Client: The target is a DUF1573 domain-containing protein from Bacteroidales, possibly a single domain of it: MKRSLTIISALLLASVCAFAQKEFGSARFDNTVYDFGRVNTKDGAVRCSFSVTNIGDEPLNIFAVTTTCSCTNVVWTRKEIAPGEAGTIDVSYSNDEGPYPFDKALNVYLSCMDRPVILHVKGTAYTAKKKKCK

The starting design is a 67-residue minibinder: GSSSSSSEAREFARRRMEELVDIAENKKGYPQIDKELIEKHIRKLGEKVGLSREYYEEVIRRIMEAN

Predicted starting complex, target first:
């Protein structure tokens, strides 16, 4: 029955590794990196969403987001996030910089932290060059 | 609570407010900020930790005029 505590430990370590970088003070993110994969520049802006859950006992607020370029827009939950509740951070990347890989950092300023939480949106942009005319 | 706890809370609040001013004055890359949300938070924080109304209202004025 008790084959090995090692199996239980390995399971716990795997679980912790999957979520180890997602708790910051009383805030827990579903992910801190979103990878769009390959995106066609002709499709225009691409969007993703991060979920943040208040796992503490006090209200959680998101004050500001700073980005490394104006190509990323952010819309987030503006009301206080009550204990046990979740908010969202919706990100729109313009997808107009050209056909090459991108990785955009977002610094998210939370009421429960004295440092920003860093999120990333990344992918590989390409331009479809389907020549159909003869 | 304790007086040392209150003093630390006020110091943290001042530092936070200075950081928000820096963001509003666009010293942190490309800021996307919600001035209404920041105003509300600064008032709640200042009142909670016992900062003077004159102080945190001036911080708010600077933020509102920065952009």

What is the site like?

Consultant: It takes in strands and loops from target Ile62 to Arg78 and from Asn107 to Asp114. The starting design has no reliable placement on it. Every structure and every change in binding discussed here is computed, not measured.

Client: Is Leu37Ala in the binder likely to harm binding?

Consultant: No, it is likely beneficial, and this variant becomes the incumbent, the design that further replacements build on. The binder now takes a definite position, with Ala37 in its second helix against target Phe63. Leucine may be too bulky to let the helix settle there.

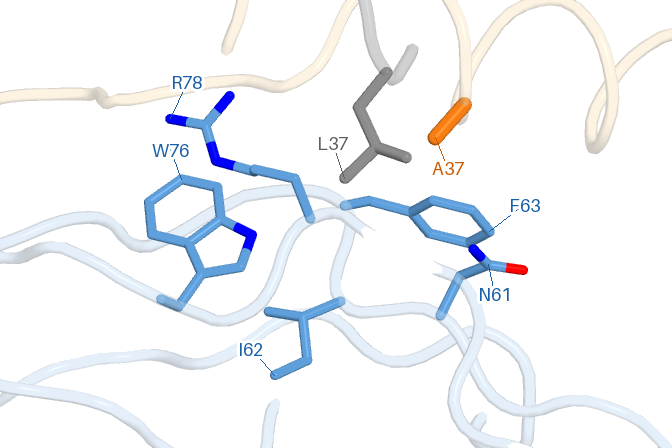
Leu37Ala is shown near target Phe63, Trp76 and Arg78, with the old side chain gray, the new one orange and target residues blue. These views use one predicted model apiece and draw its polar contacts as dashes; only those that persist from model to model count as bonds in the text.

Client: Does Tyr30Met make it a weaker binder?

Consultant: Yes, it is predicted to be weaker, so Tyr30 stays. This residue in the binder's strand hydrogen-bonds backbone to backbone with target Thr67 and rests on the loop of Thr68, Cys69 and Ser70. Methionine keeps the hydrogen bonding but loses Thr68, suggesting that a flexible chain covers this loop less well than a ring.

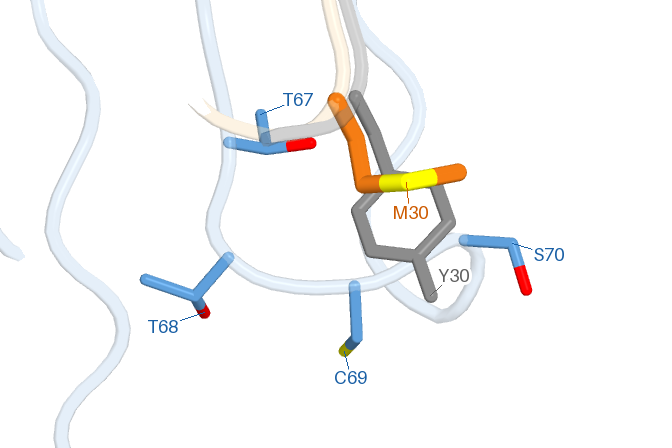
Tyr30Met is shown with target Thr67, Thr68, Cys69 and Ser70.

Client: How would you rate Leu20Phe: helps, hurts or neutral?

Consultant: It helps in the prediction and is carried forward. Leu20, in the first helix, makes no consistent contact with the target, whereas Phe20 reaches target Phe63. Binder Ile23 also gains contact with target Ala64. The larger ring probably fills a hydrophobic gap that leucine cannot span.

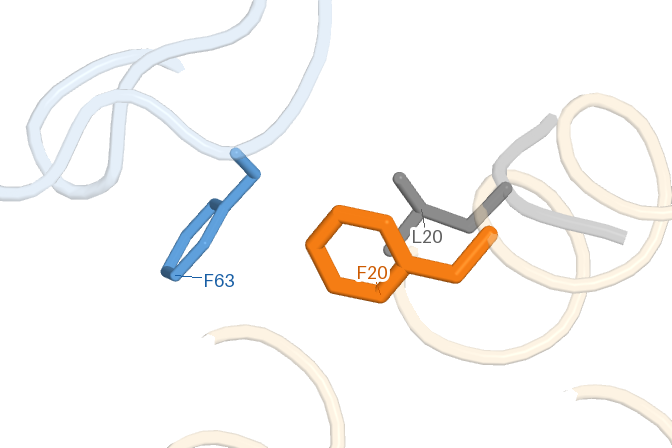
Leu20Phe is shown beside target Phe63.

Client: Is binding gained or reduced with Ala37Met?

Consultant: Predicted binding is reduced, and the incumbent keeps Ala37. Alanine touches only target Phe63, while methionine also reaches Asn61, Arg78 and Lys79. However, binder Gln32 loses contact with target Asn73. The extra bulk may nudge the binder out of place, so touching more residues need not mean fitting better.

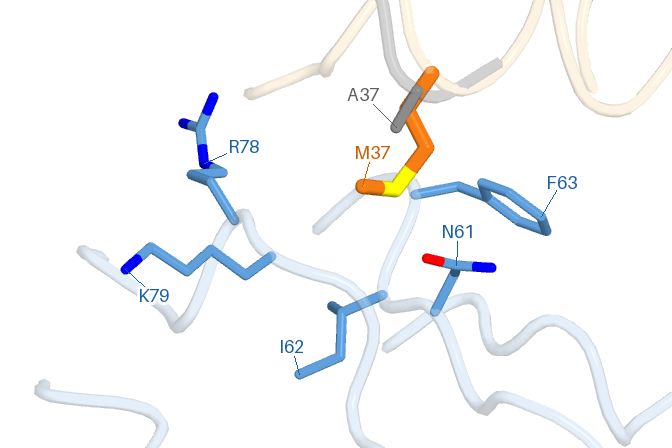
Ala37Met is shown with target Asn61, Phe63, Arg78 and Lys79.

Client: What happens when the binder carries Ile38Phe?

Consultant: Binding probably deteriorates, so Ile38 remains. From the second helix, isoleucine leans on target Phe63. Phenylalanine adds target Ala64, but binder Ile23 loses that same partner, and binder Gln32 parts from target Asn73. The ring seems to compete for space that is already well used.

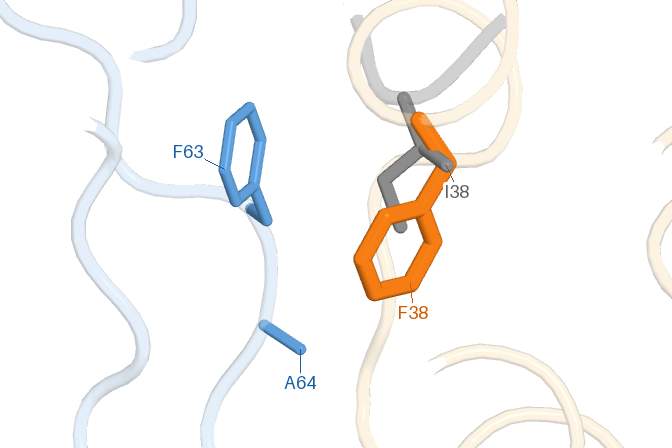
Ile38Phe is shown with target Phe63 and Ala64.

Client: Is Tyr30Ser likely to be harmful?

Consultant: Yes, likely harmful, and the incumbent stands. Tyrosine's backbone bond to target Thr67 and its cover of the adjoining loop give way to glancing contacts with target Val65, Thr66, Thr67 and Thr72. Binder Gln32 also loses its hydrogen bond to the target Thr72 backbone. Serine is presumably too small to steady this end of the strand.

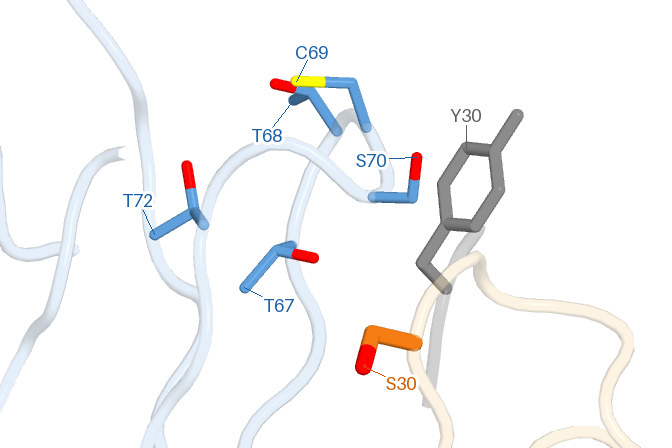
Tyr30Ser is shown with target Thr67 through Ser70, and Thr72.

Client: Does Ile23Phe weaken binding?

Consultant: Yes, modelled binding is far weaker, and Ile23 is retained. In the first helix, isoleucine fits against target Ala64 and Tyr109. With phenylalanine, the binder can no longer be placed reliably. A space too tight for the ring is plausible, though there are no dependable new contacts to confirm it.

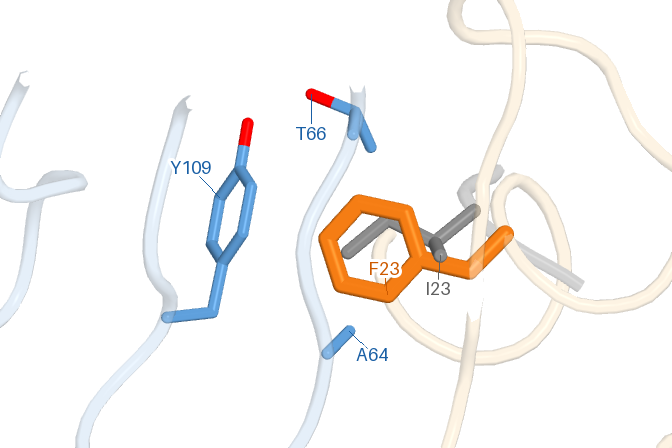
Ile23Phe is shown with target Ala64, Thr66 and Tyr109.

Client: Does His41Phe help, hurt or make no difference?

Consultant: It is predicted to help, and it joins the incumbent. Both rings meet target Phe63 from the second helix, but phenylalanine is less polar, which probably suits that hydrophobic partner. Elsewhere, binder Arg16 gains a hydrogen bond to the target Ser111 backbone, while binder Gln32 gives up its bond to target Thr72 and its contact with Asn73.

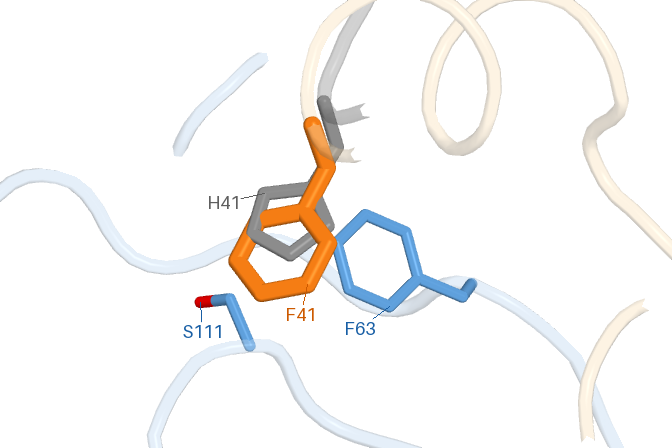
His41Phe is shown with target Phe63 and Ser111.

Client: Is binding gained or reduced with Lys28Pro, Tyr30Leu and Lys44Arg together?

Consultant: Computed binding is greatly reduced, and none is kept. In the binder's loop, Pro28 loses lysine's contact with target Thr66. Leu30 only grazes target Thr67, without tyrosine's backbone bond or loop contacts. Position 44, in the second helix, trades a faint contact with target Glu80 for one with Glu58. Binder Gln32 also loses its backbone bond to target Val65 and its contact with Val74. The strand pairing appears to loosen, but no single replacement can be blamed.

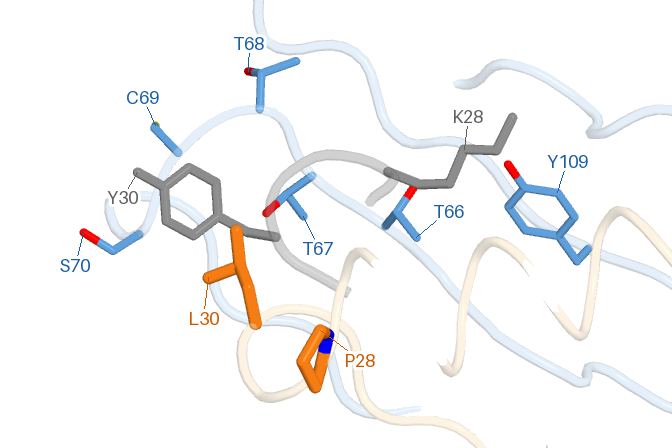
Tyr30Leu and Lys28Pro are shown with target Thr66 through Ser70, and Tyr109.

Client: What happens to binding with Asp34Asn?

Consultant: It probably deteriorates, so Asp34 stays. This strand residue pairs with the backbone of target Phe63 and lies against Arg78. Asparagine keeps both, adding packing against Phe63 and a hydrogen bond to the Arg78 backbone, though binder Arg16 loses its bond to target Ser111. Removing a negative charge beside the target's arginine may cost more than the additions repay.

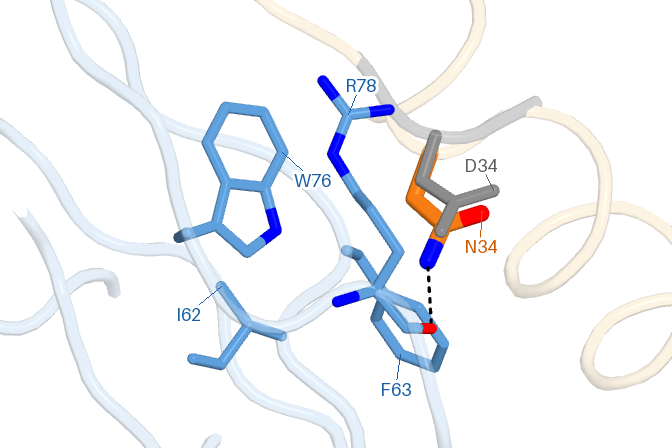
Asp34Asn is shown with target Ile62, Phe63, Trp76 and Arg78.

Client: Is Tyr30Phe likely to harm binding?

Consultant: No, it is likely neutral, and the incumbent keeps tyrosine. Phenylalanine preserves the backbone pairing with target Thr67 and the contacts from Thr67 through Ser70. Set beside methionine and serine, this suggests that the aromatic ring matters and the hydroxyl adds little.

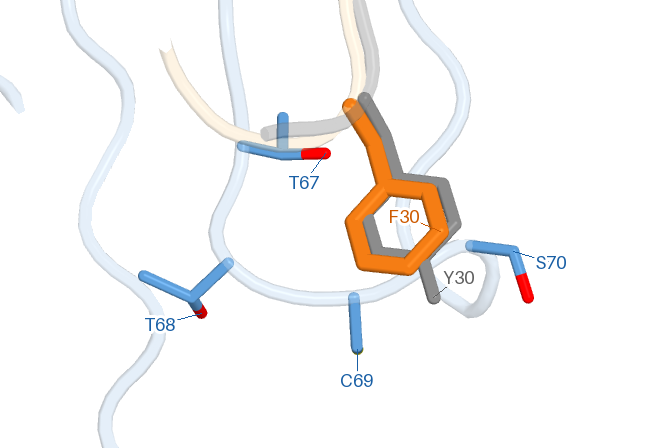
Tyr30Phe is shown with target Thr67, Thr68, Cys69 and Ser70.

Client: Does Ala37Arg make this a weaker binder?

Consultant: Yes, it is expected to be weaker, and Ala37 stays. Arginine still meets target Phe63 and adds hydrogen bonds to target Asn61 and the Arg78 backbone. Those bonds do not explain the decline. Since leucine, methionine and arginine all trail alanine, limited room is the simplest inference.

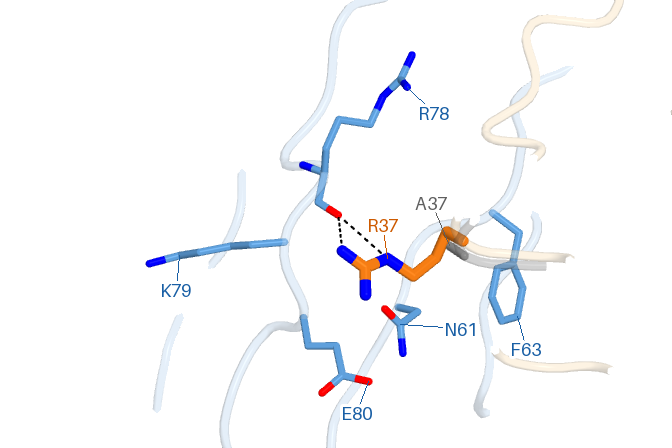
Ala37Arg is shown with target Asn61, Phe63, Arg78, Lys79 and Glu80.

Client: How would you rate Arg16Thr, Lys28His and Phe41Gly together?

Consultant: They hurt predicted binding badly, and all are dropped. In the incumbent, Arg16 in the first helix bonds to the backbones of target Leu110, Ser111 and Met113, Lys28 touches target Thr66, and Phe41 meets target Phe63. The variant has no trustworthy placement. Threonine lacks arginine's reach, and glycine removes a ring and can destabilize a helix, but the individual effects cannot be separated.

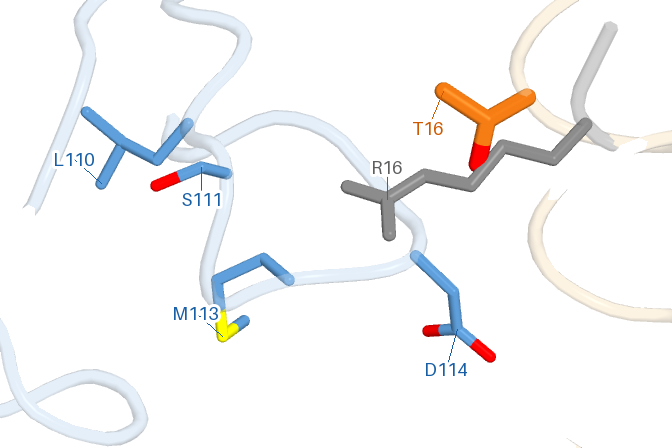
Arg16Thr is shown with target Leu110, Ser111, Met113 and Asp114.

Client: Is binding gained or reduced with Phe41Met?

Consultant: Neither; it is predicted to stay about level, so Phe41 remains. Methionine also rests on target Phe63. Binder Phe20 gains target Tyr109, while binder Arg16 loses its bond to target Ser111 and binder Lys28 leaves target Thr66. Position 41 seems to need nonpolar bulk, with or without a ring.

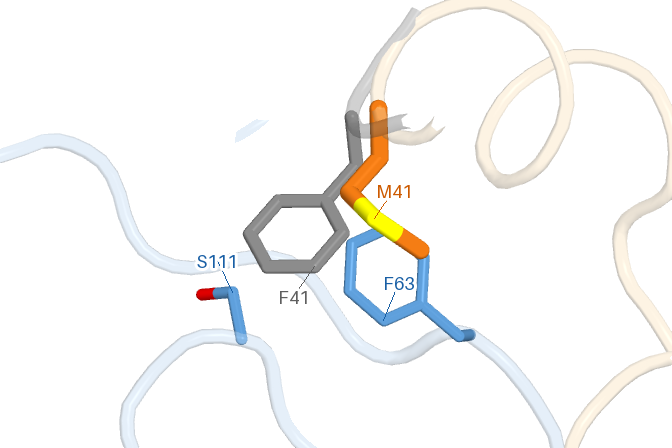
Phe41Met is shown with target Phe63 and Ser111.

Client: What happens when the binder carries Asp34Gly?

Consultant: Binding probably deteriorates sharply, and Asp34 is kept. The backbone bond to target Phe63 survives, but contact with target Arg78 disappears. Binder Ile33 loses target Ala64 and binder Arg16 its bond to target Ser111, although binder Gln32 regains target Asn73. Like asparagine, glycine removes the charge, and its flexibility may also loosen the strand.

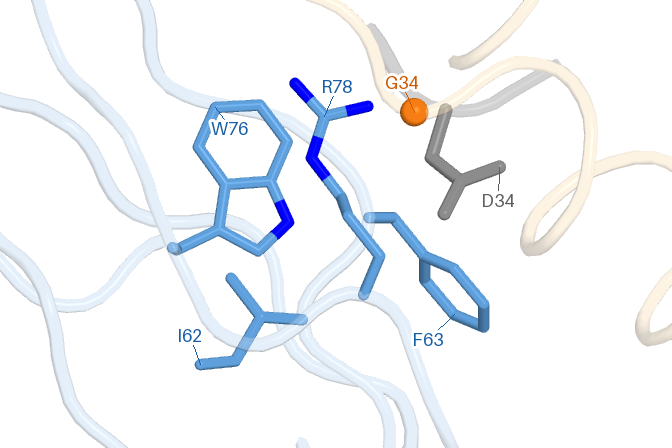
Asp34Gly is shown with target Ile62, Phe63, Trp76 and Arg78.

Client: Are Glu19Thr, Asn26Gly and Asn67Gln together likely to be harmful?

Consultant: No, they are likely very beneficial, and this variant becomes the incumbent. In the first helix, Thr19 lies against target Tyr109, as glutamate does. Binder loop positions 26 and 67 have no lasting target contact before or after. Binder Gln32 regains its bond to the target Thr72 backbone and its contact with Asn73, while binder Lys28 stops packing against target Thr66. Threonine might suit the tyrosine ring better than a charged group does, and glycine might ease a turn, but the contacts do not explain so large a gain or say which replacement earns it.

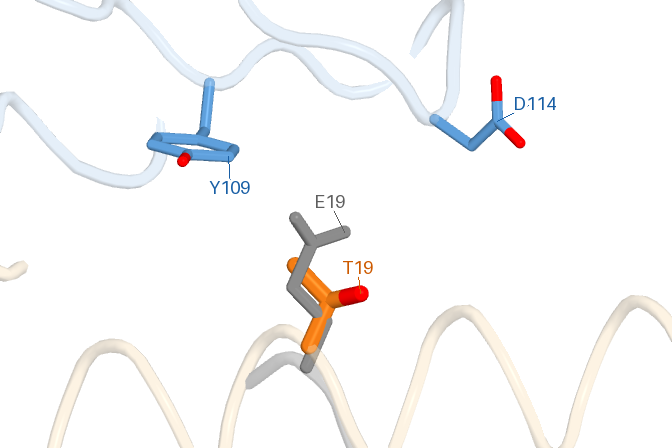
Glu19Thr is shown with target Tyr109 and Asp114.

Client: Which design is best overall?

Consultant: That variant, which is predicted to bind far better than the start and has a confidently modelled interface. It carries Glu19Thr, Leu20Phe, Asn26Gly, Leu37Ala, His41Phe and Asn67Gln: GSSSSSSEAREFARRRMETFVDIAEGKKGYPQIDKEAIEKFIRKLGEKVGLSREYYEEVIRRIMEAQ

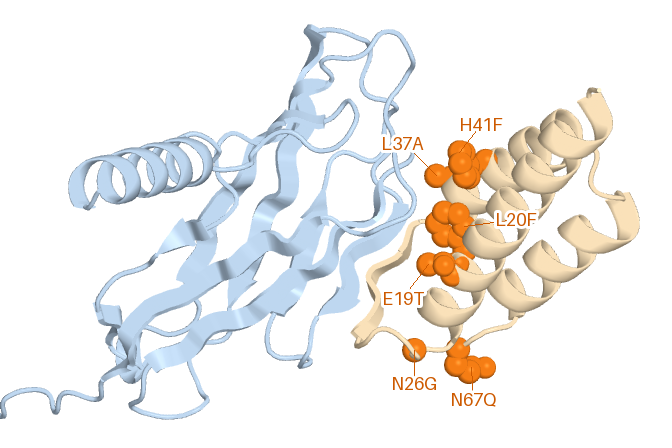
The final complex is shown with the target pale blue, the binder pale orange and side chains that differ from the start as orange spheres.

Client: So what does this target want from a binder?

Consultant: The predictions favor a binder strand whose positions 30, 32 and 34 pair with the backbones of target Thr67, Val65 and Phe63, respectively. Position 30 does best with an aromatic ring, tyrosine or phenylalanine. Gln32 reaches across to target Thr72, Asn73, Val74 and Trp76, and position 34 prefers aspartate, which forms a salt bridge with target Arg78 in the final model.

They also favor a fitted hydrophobic cluster around target Phe63: binder Phe20, a small Ala37, Ile38, and phenylalanine or methionine at 41. Along the first helix, binder Thr19 and Ile23 meet target Tyr109, binder Arg16 bonds to the target backbone around Ser111, and binder Phe12 and Arg15 meet target Asp114, the arginine through a salt bridge. Of those last five binder residues, only Ile23 is tested alone.

The predictions argue against bulk at binder position 37, phenylalanine at 23 or 38, losing the ring at 30, and losing the charge at 34, especially to glycine.